Researcher: The target is a STAS/SEC14 domain-containing protein from Microscilla marina, possibly a single domain of it: MLYELIWLPNTANMSEDDYKIAMLSDQNKLFNNYDVVNFLLLDNRDFLMTMSPELQEWSAKEITSEVMEANPQLKIALVVSQDIFSRVSVSQAVEEDETMDRVTHYFENKEEAYDWILSHHKKHNFS

The starting binder is this nanobody: QVQLQESGGGLVQAGGSLRLSCAASGRTDILAAVGWFRQAPGKEREFVAAVRWRLGTTYYADSVKGRFTISRDNAKNTVFLQMNSLKPEDTAVYYCAGGLSISGYGRASVYRYWGKGTQVTVSS

Backbone model:
């Protein structure tokens, strides 16, 4: 099962509270609608916010840890932000959780991310 | 954005049981944690129990462990506090609180949304 999170434009001036609200709402959809998620696609091309160190830690503790706890086989494809500061701050947030860091693969475009997901789905089908 | 309403308080004899309910409405999709706090006259508000909204992990103050059980009804956006073996010291107004973080669950300051409270009175 693949779950996609796609950021829309105008996130550059989003407050940290708005970010938390958006992530919690999305995570509740994930938990309410899916028993198992094997792949998470994070489309951050339009995610323009720069995450503070405090927000990076919050995300790791409150979002990432719950998704990984519920989905221990999860693999993450992250399509990087067009904004370099956002991109770096997101990679720092991923690094806050050692398990997420190990399962996250970064892509410059969505097509490459899908190709990677399909190749890993096919590999697991033959194991 | 989240409204919380407690119910189930009342008068009960020591050793008895009560079940409190906290009905959450509004933007409940943004909750990370729900907790119960209590405040006795002349005392500071104190932590009782908390539950992670999605995963259901529970946390308790030492003074209530083994006697109180917090739970969530997934279908109804309702959190319960089952209180057994009640003591006169449990007499307080009980508040339901909701927050965007489970980290720091024992501190009232991390909870953003609060109910109006329900009175629990335990007679000796």
């Amino acid at each position: 099962m693949l779950y996609e999170l796609i950021w829309l434009p105008n996130t550059a001036n989003m407050s940290e509270d708005d970010y938390k609200i958006a992530m919690l709402s999305d995570q509740n959809k994930l938990f309410n609608n899916y028993d198992v998620v094997n792949f998470l696609l994070l489309d951050n091309r339009d995610f323009l916010m720069t995450m503070s160190p405090e927000l990076q830690e919050w995300s790791a503790k409150e979002i990432t840890s719950e998704v990984m706890e519920a989905n221990p086989q999860l693999k993450i494809a992250l399509v990087v932000s067009q904004d370099i500061f956002s991109r770096v701050s997101v990679s720092q947030a991923v690094e806050e959780d050692e398990t997420m860091d190990r399962v996250t693969h970064y892509f410059e475009n969505k097509e490459e991310a899908y190709d990677w997901i399909l190749s890993h789905h096919k590999k697991h089908n033959f194991s | 954005q989240v409204q919380l309403q407690e119910s189930g308080g009342g008068l009960v004899q020591a050793g008895g049981s009560l079940r409190l309910s906290c009905a959450a409405s509004g933007r409940t999709d943004i909750l990370a944690a729900v907790g119960w706090f209590r405040q006795a006259p002349g005392k500071e508000r104190e932590f009782v129990a908390a539950v992670r909204w999605r995963l259901g992990t529970t946390y308790y103050a030492d003074s209530v462990k083994g006697r109180f059980t917090i739970s969530r009804d997934n279908a109804k956006n309702t959190v319960f506090l089952q209180m057994n073996s009640l003591k006169p010291e449990d007499t307080a107004v009980y508040y339901c609180a909701g927050g965007l973080s489970i980290s720091g669950y024992g501190r009232a300051s991390v909870y953003r949304y609060w109910g109006k409270g329900t009175q629990v009175t335990v007679s000796s």

How does it sit?

Modeller: Every structure and binding outcome here is predicted, not measured. Numbering is sequential along each chain, with no antibody scheme.

The binder's three loops meet a helical surface. CDR1 touches target Ile21, Leu24, Ser25 and Asn28. CDR2 covers target Gln27, Asn28, Phe31, Glu66 and Glu69, while CDR3 reaches target Asp17, Leu24, Trp58 and Glu62.

Researcher: The first change to the binder is Leu100→Phe in CDR3. The leucine rests against target Leu24, and its backbone hydrogen-bonds to target Trp58. How does the variant stack up against the start?

Modeller: Roughly level in predicted binding, so leucine stays. The ring adds target Lys20 and Ile21 to those contacts, but binder Ala32 loses target Leu24, perhaps offsetting the gain.

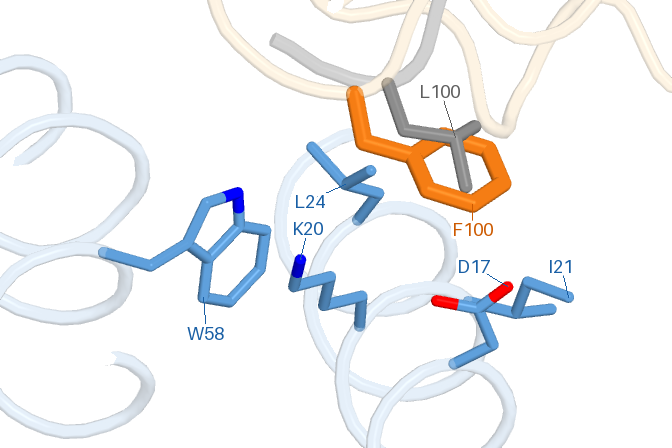
Leu100→Phe, old side chain gray and new orange, with target Asp17, Lys20, Ile21, Leu24 and Trp58 in blue. Throughout, dashed lines are the polar contacts of just the one model drawn; the text follows the consensus of the predictions, so the two can differ.

Researcher: Asp29 in CDR1 hydrogen-bonds to target Ser25 and, through its backbone, to target Asn28. Should Asp29→Glu go into affinity maturation?

Modeller: No; it is predicted to undermine binding. No reliable pose emerges, but the extra methylene may misplace the carboxylate.

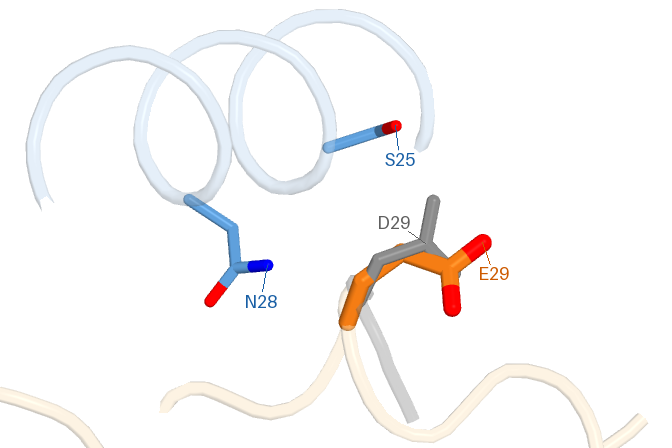
Asp29→Glu with target Ser25 and Asn28.

Researcher: Arg54 in CDR2 lies along target Gln27, Asn28 and Phe31 and forms a salt bridge with target Glu66. Is Arg54→Phe harmful or helpful?

Modeller: Harmful, by the prediction, and the binder's placement becomes uncertain. A rigid ring probably cannot replace a long, flexible side chain with a polar tip.

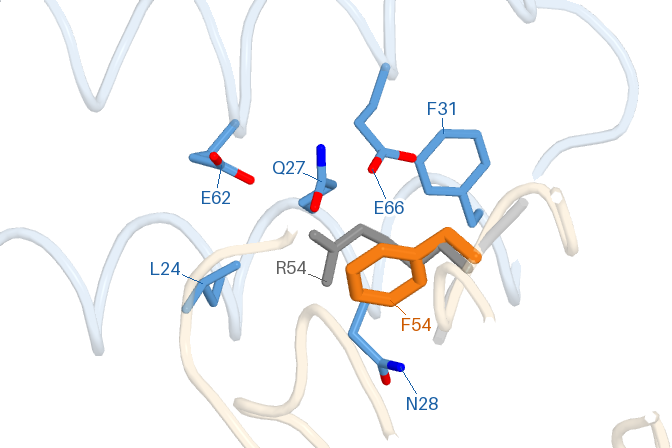
Arg54→Phe with target Gln27, Asn28, Phe31 and Glu66.

Researcher: Ser103 in CDR3 hydrogen-bonds to target Glu62 through both backbone and side chain. Is Ser103→Asn tolerated without loss of affinity?

Modeller: No, predicted affinity drops sharply, with no dependable pose. The small hydroxyl may fit beside that carboxylate where a larger amide cannot.

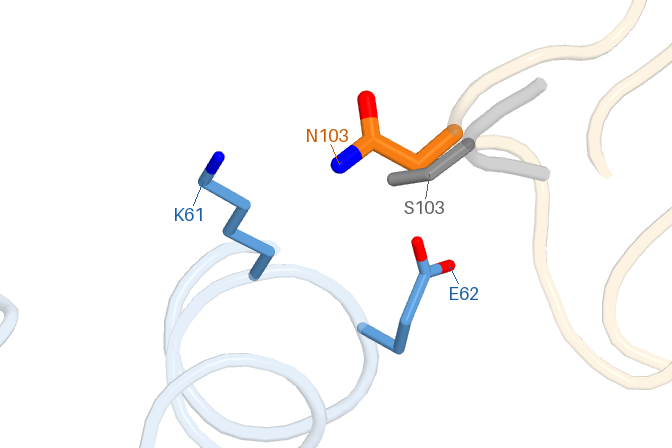
Ser103→Asn with target Lys61 and Glu62.

Researcher: Gly104 in CDR3 has no consistent target contact. If Gly104→Asp were built, would it beat the running best?

Modeller: Most likely, by the prediction, so it is carried forward. The aspartate has no consistent contact either, leaving the gain unexplained. Replacing flexible glycine might steady the loop.

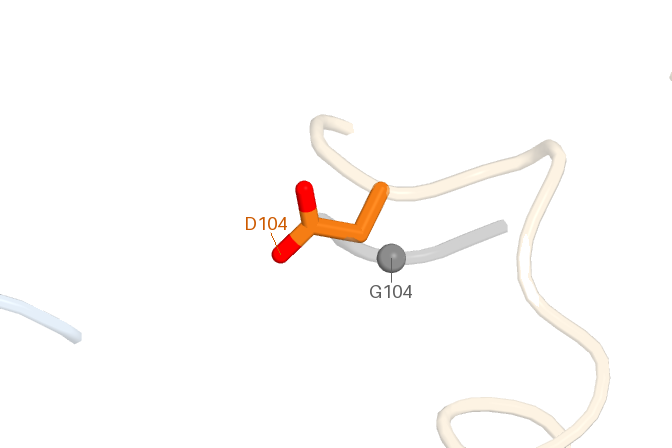
Gly104→Asp, with no target residue close enough to draw.

Researcher: In this design, the backbone of CDR1's Leu31 hydrogen-bonds to target Asn28. How does Leu31→Met compare with the running best?

Modeller: Behind it in predicted binding. Methionine makes no lasting target contact, and binder Asp29 trades its backbone bond to target Asn28 for packing. Leucine's shape may help position the loop.

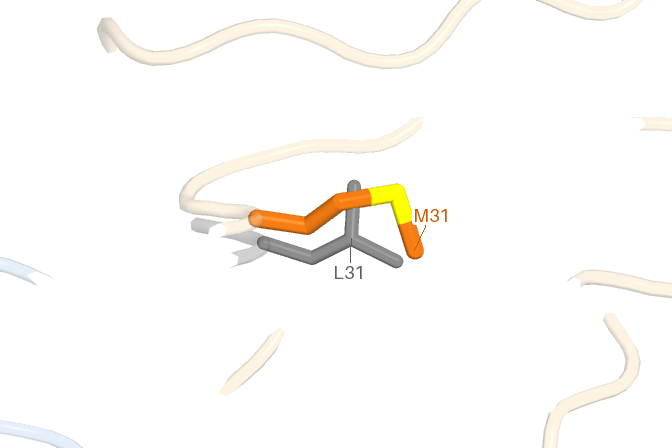
Leu31→Met, with no target residue in drawing range.

Researcher: Ala32 in CDR1 only grazes target Leu24. Should Ala32→Trp be taken forward?

Modeller: No; it is expected to undermine binding badly. The pose is unresolved, possibly because so large a ring has no room there.

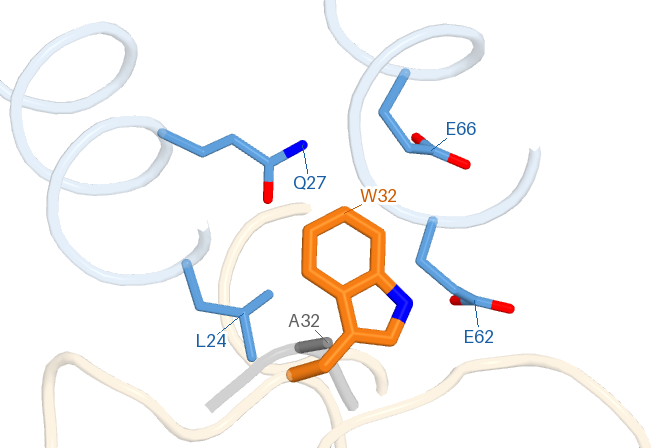
Ala32→Trp with target Leu24, Gln27, Glu62 and Glu66.

Researcher: This round returns to binder Leu31, with its backbone bond to target Asn28. Is Leu31→His harmful or helpful?

Modeller: Very harmful, as modelled. Histidine holds no steady contact, although binder Asp29 now touches target Ser25 and binder Leu100 touches target Lys20. A polar ring may support the loop poorly.

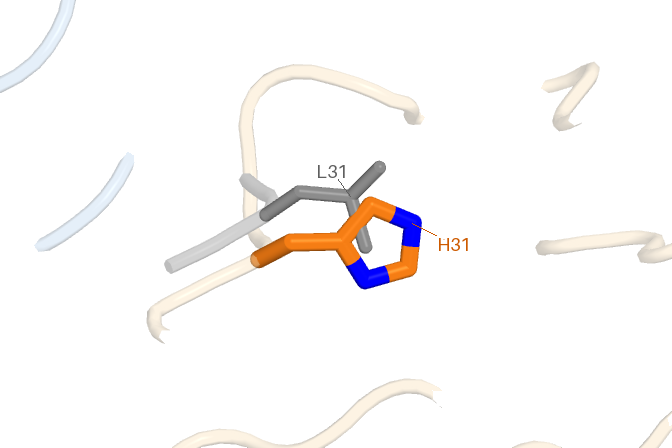
Leu31→His, with no target residue near enough to show.

Researcher: Binder Arg54 now lies against target Gln27, Asn28, Phe31 and Glu66, with a hydrogen bond to that asparagine and a salt bridge to the glutamate. Is Arg54→Tyr tolerated?

Modeller: No, much of the predicted affinity is lost, and no trustworthy pose remains. Even with a hydroxyl, a ring seems unable to mimic arginine's flexible reach.

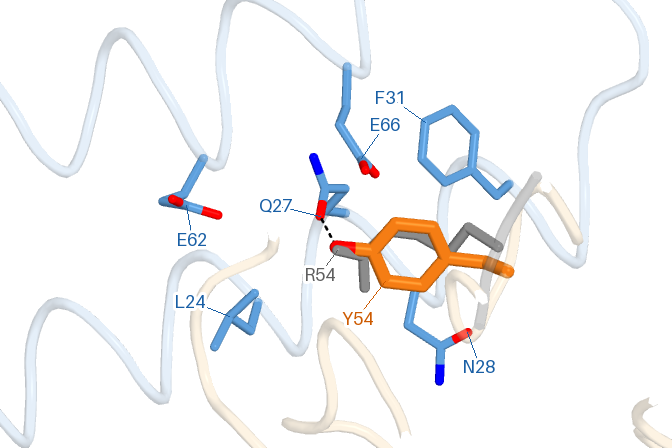
Arg54→Tyr with target Gln27, Asn28, Phe31 and Glu66.

Researcher: Ser101 in CDR3 hydrogen-bonds to target Glu62. Would Ser101→Ala beat the running best?

Modeller: Probably not; they are predicted to be even, so serine stays. Alanine nestles against that glutamate, and binder Arg112 comes near the like-charged target Lys20. This hydroxyl appears dispensable.

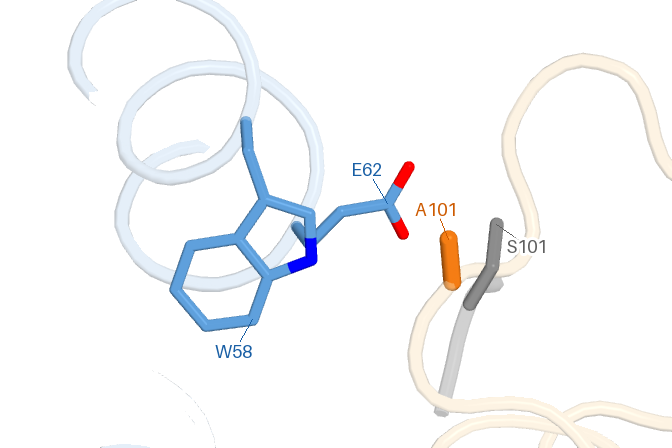
Ser101→Ala with target Trp58 and Glu62.

Researcher: Leu31→Thr alters the CDR1 residue whose backbone bonds to target Asn28. How does it stack up against the running best?

Modeller: Far behind in predicted binding, without a credible pose. Methionine, histidine and threonine all fall short, suggesting that the loop depends on leucine's particular hydrophobic shape.

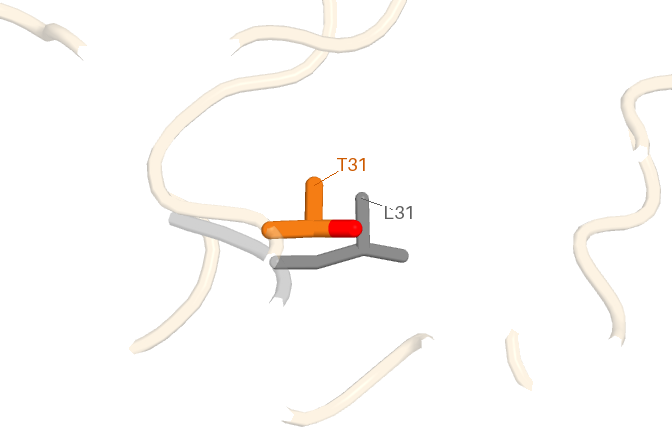
Leu31→Thr, with no target residue close enough to appear.

Researcher: Trp53 in CDR2 just brushes target Asn28. Should Trp53→Leu go into affinity maturation?

Modeller: Yes; it boosts predicted binding greatly and joins Gly104→Asp in the running best. Leucine itself has no stable target contact, but binder Arg54 gains hydrogen bonds to target Gln27 and the backbone of target Leu24, losing its salt bridge. Binder Asp29 swaps its backbone bond to target Asn28 for packing, and binder Ser101 loses its bond to target Glu62. Removing bulk may let the neighbouring arginine settle better.

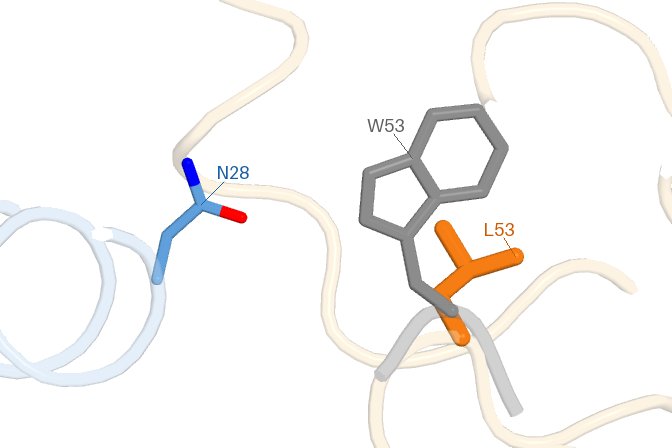
Trp53→Leu with target Asn28.

Researcher: Binder Arg54 has those new bonds and still lies along target Gln27, Asn28, Phe31 and Glu66. Is Arg54→Asn harmful or helpful?

Modeller: Harmful, the prediction suggests. Asparagine touches target Phe31 and hydrogen-bonds to target Glu66, but seems too short to span the other partners. Binder Ile30, Arg52 and Ser101 also lose contacts with target Ile21, Glu66 and Trp58, respectively.

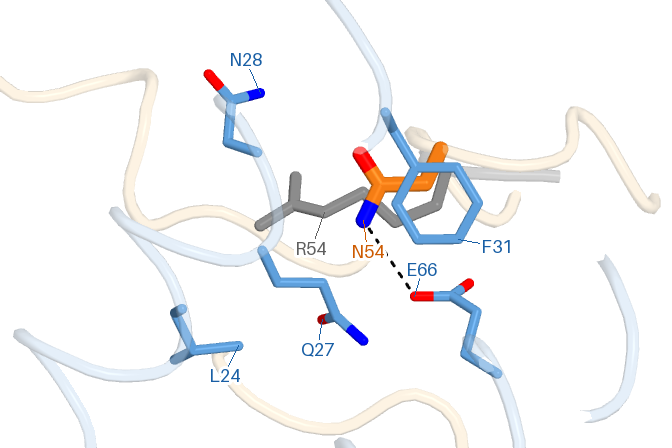
Arg54→Asn with target Leu24, Gln27, Asn28, Phe31 and Glu66.

Researcher: Leu55 in CDR2 sits against target Phe31, Glu66 and Glu69. Is Leu55→Ala tolerated without loss of affinity?

Modeller: No, computed affinity falls steeply and the pose is uncertain. A methyl group probably cannot cover the target's ring and the glutamates' carbon stems.

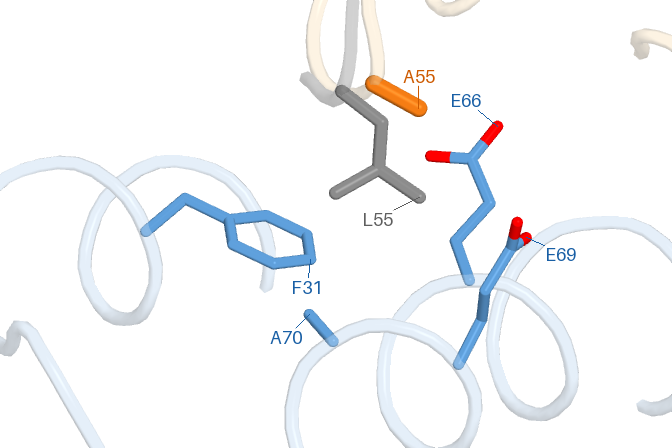
Leu55→Ala with target Phe31, Glu66, Glu69 and Ala70.

Researcher: Arg112 in CDR3 forms a salt bridge with target Asp17 but sits near the positive target Lys20. Would Arg112→His beat the running best?

Modeller: Probably not; it is predicted to fall short. Histidine makes no persistent contact, while binder Ile30 loses target Ile21 and binder Ser101 loses its bond to target Trp58. The salt bridge seemingly outweighs the repulsion.

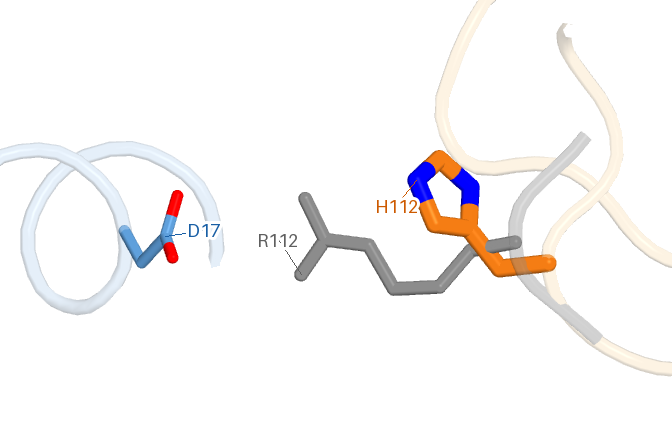
Arg112→His with target Asp17.

Researcher: Binder Leu100 now touches only target Leu24. How does Leu100→Trp compare with the running best?

Modeller: Ahead of it in predicted binding, so it is kept. Tryptophan spreads over target Asp17, Lys20, Ile21 and Leu24, and binder Ile30 gains target Leu24. Its double ring may bury more surface than phenylalanine, which only drew level in an earlier background.

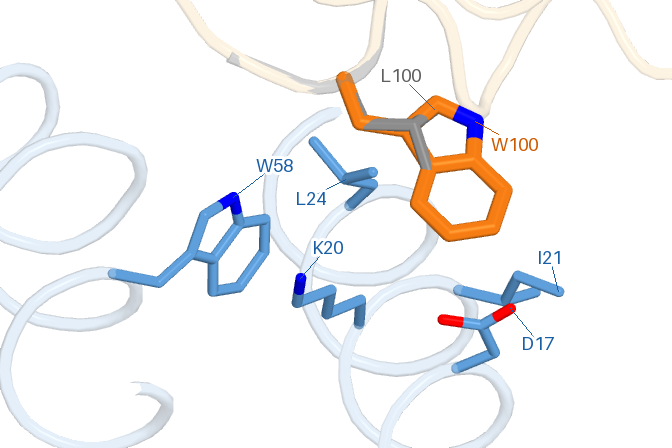
Leu100→Trp with target Asp17, Lys20, Ile21, Leu24 and Trp58.

Researcher: Which design is best overall?

Modeller: Trp53→Leu + Leu100→Trp + Gly104→Asp, with a confidently modelled interface and far better predicted binding than the start: QVQLQESGGGLVQAGGSLRLSCAASGRTDILAAVGWFRQAPGKEREFVAAVRLRLGTTYYADSVKGRFTISRDNAKNTVFLQMNSLKPEDTAVYYCAGGWSISDYGRASVYRYWGKGTQVTVSS

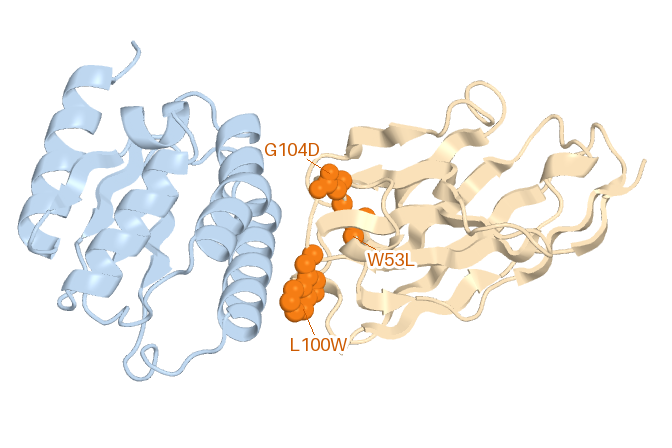
The whole final complex, target pale blue and binder pale orange, with the changed side chains as orange spheres.

Researcher: What does this target want from a binder?

Modeller: The predictions favor broad packing surrounded by well-fitted polar groups. For packing, that means binder Trp100 over target Ile21 and Leu24, and binder Leu55 against target Phe31. They favor long arginines at binder position 54, hydrogen-bonding around target Gln27, and at 112, pairing with target Asp17. Short polar residues suit binder positions 29 and 103: aspartate facing target Ser25, and serine facing target Glu62.

In supporting positions on the binder, they favor leucine at 31 and 53 and aspartate at 104, while 101 accepts serine or alanine. They disfavor bulk at 32, aromatic rings at 54, longer side chains at 29 and 103, and shorter ones at 54, 55 and 112.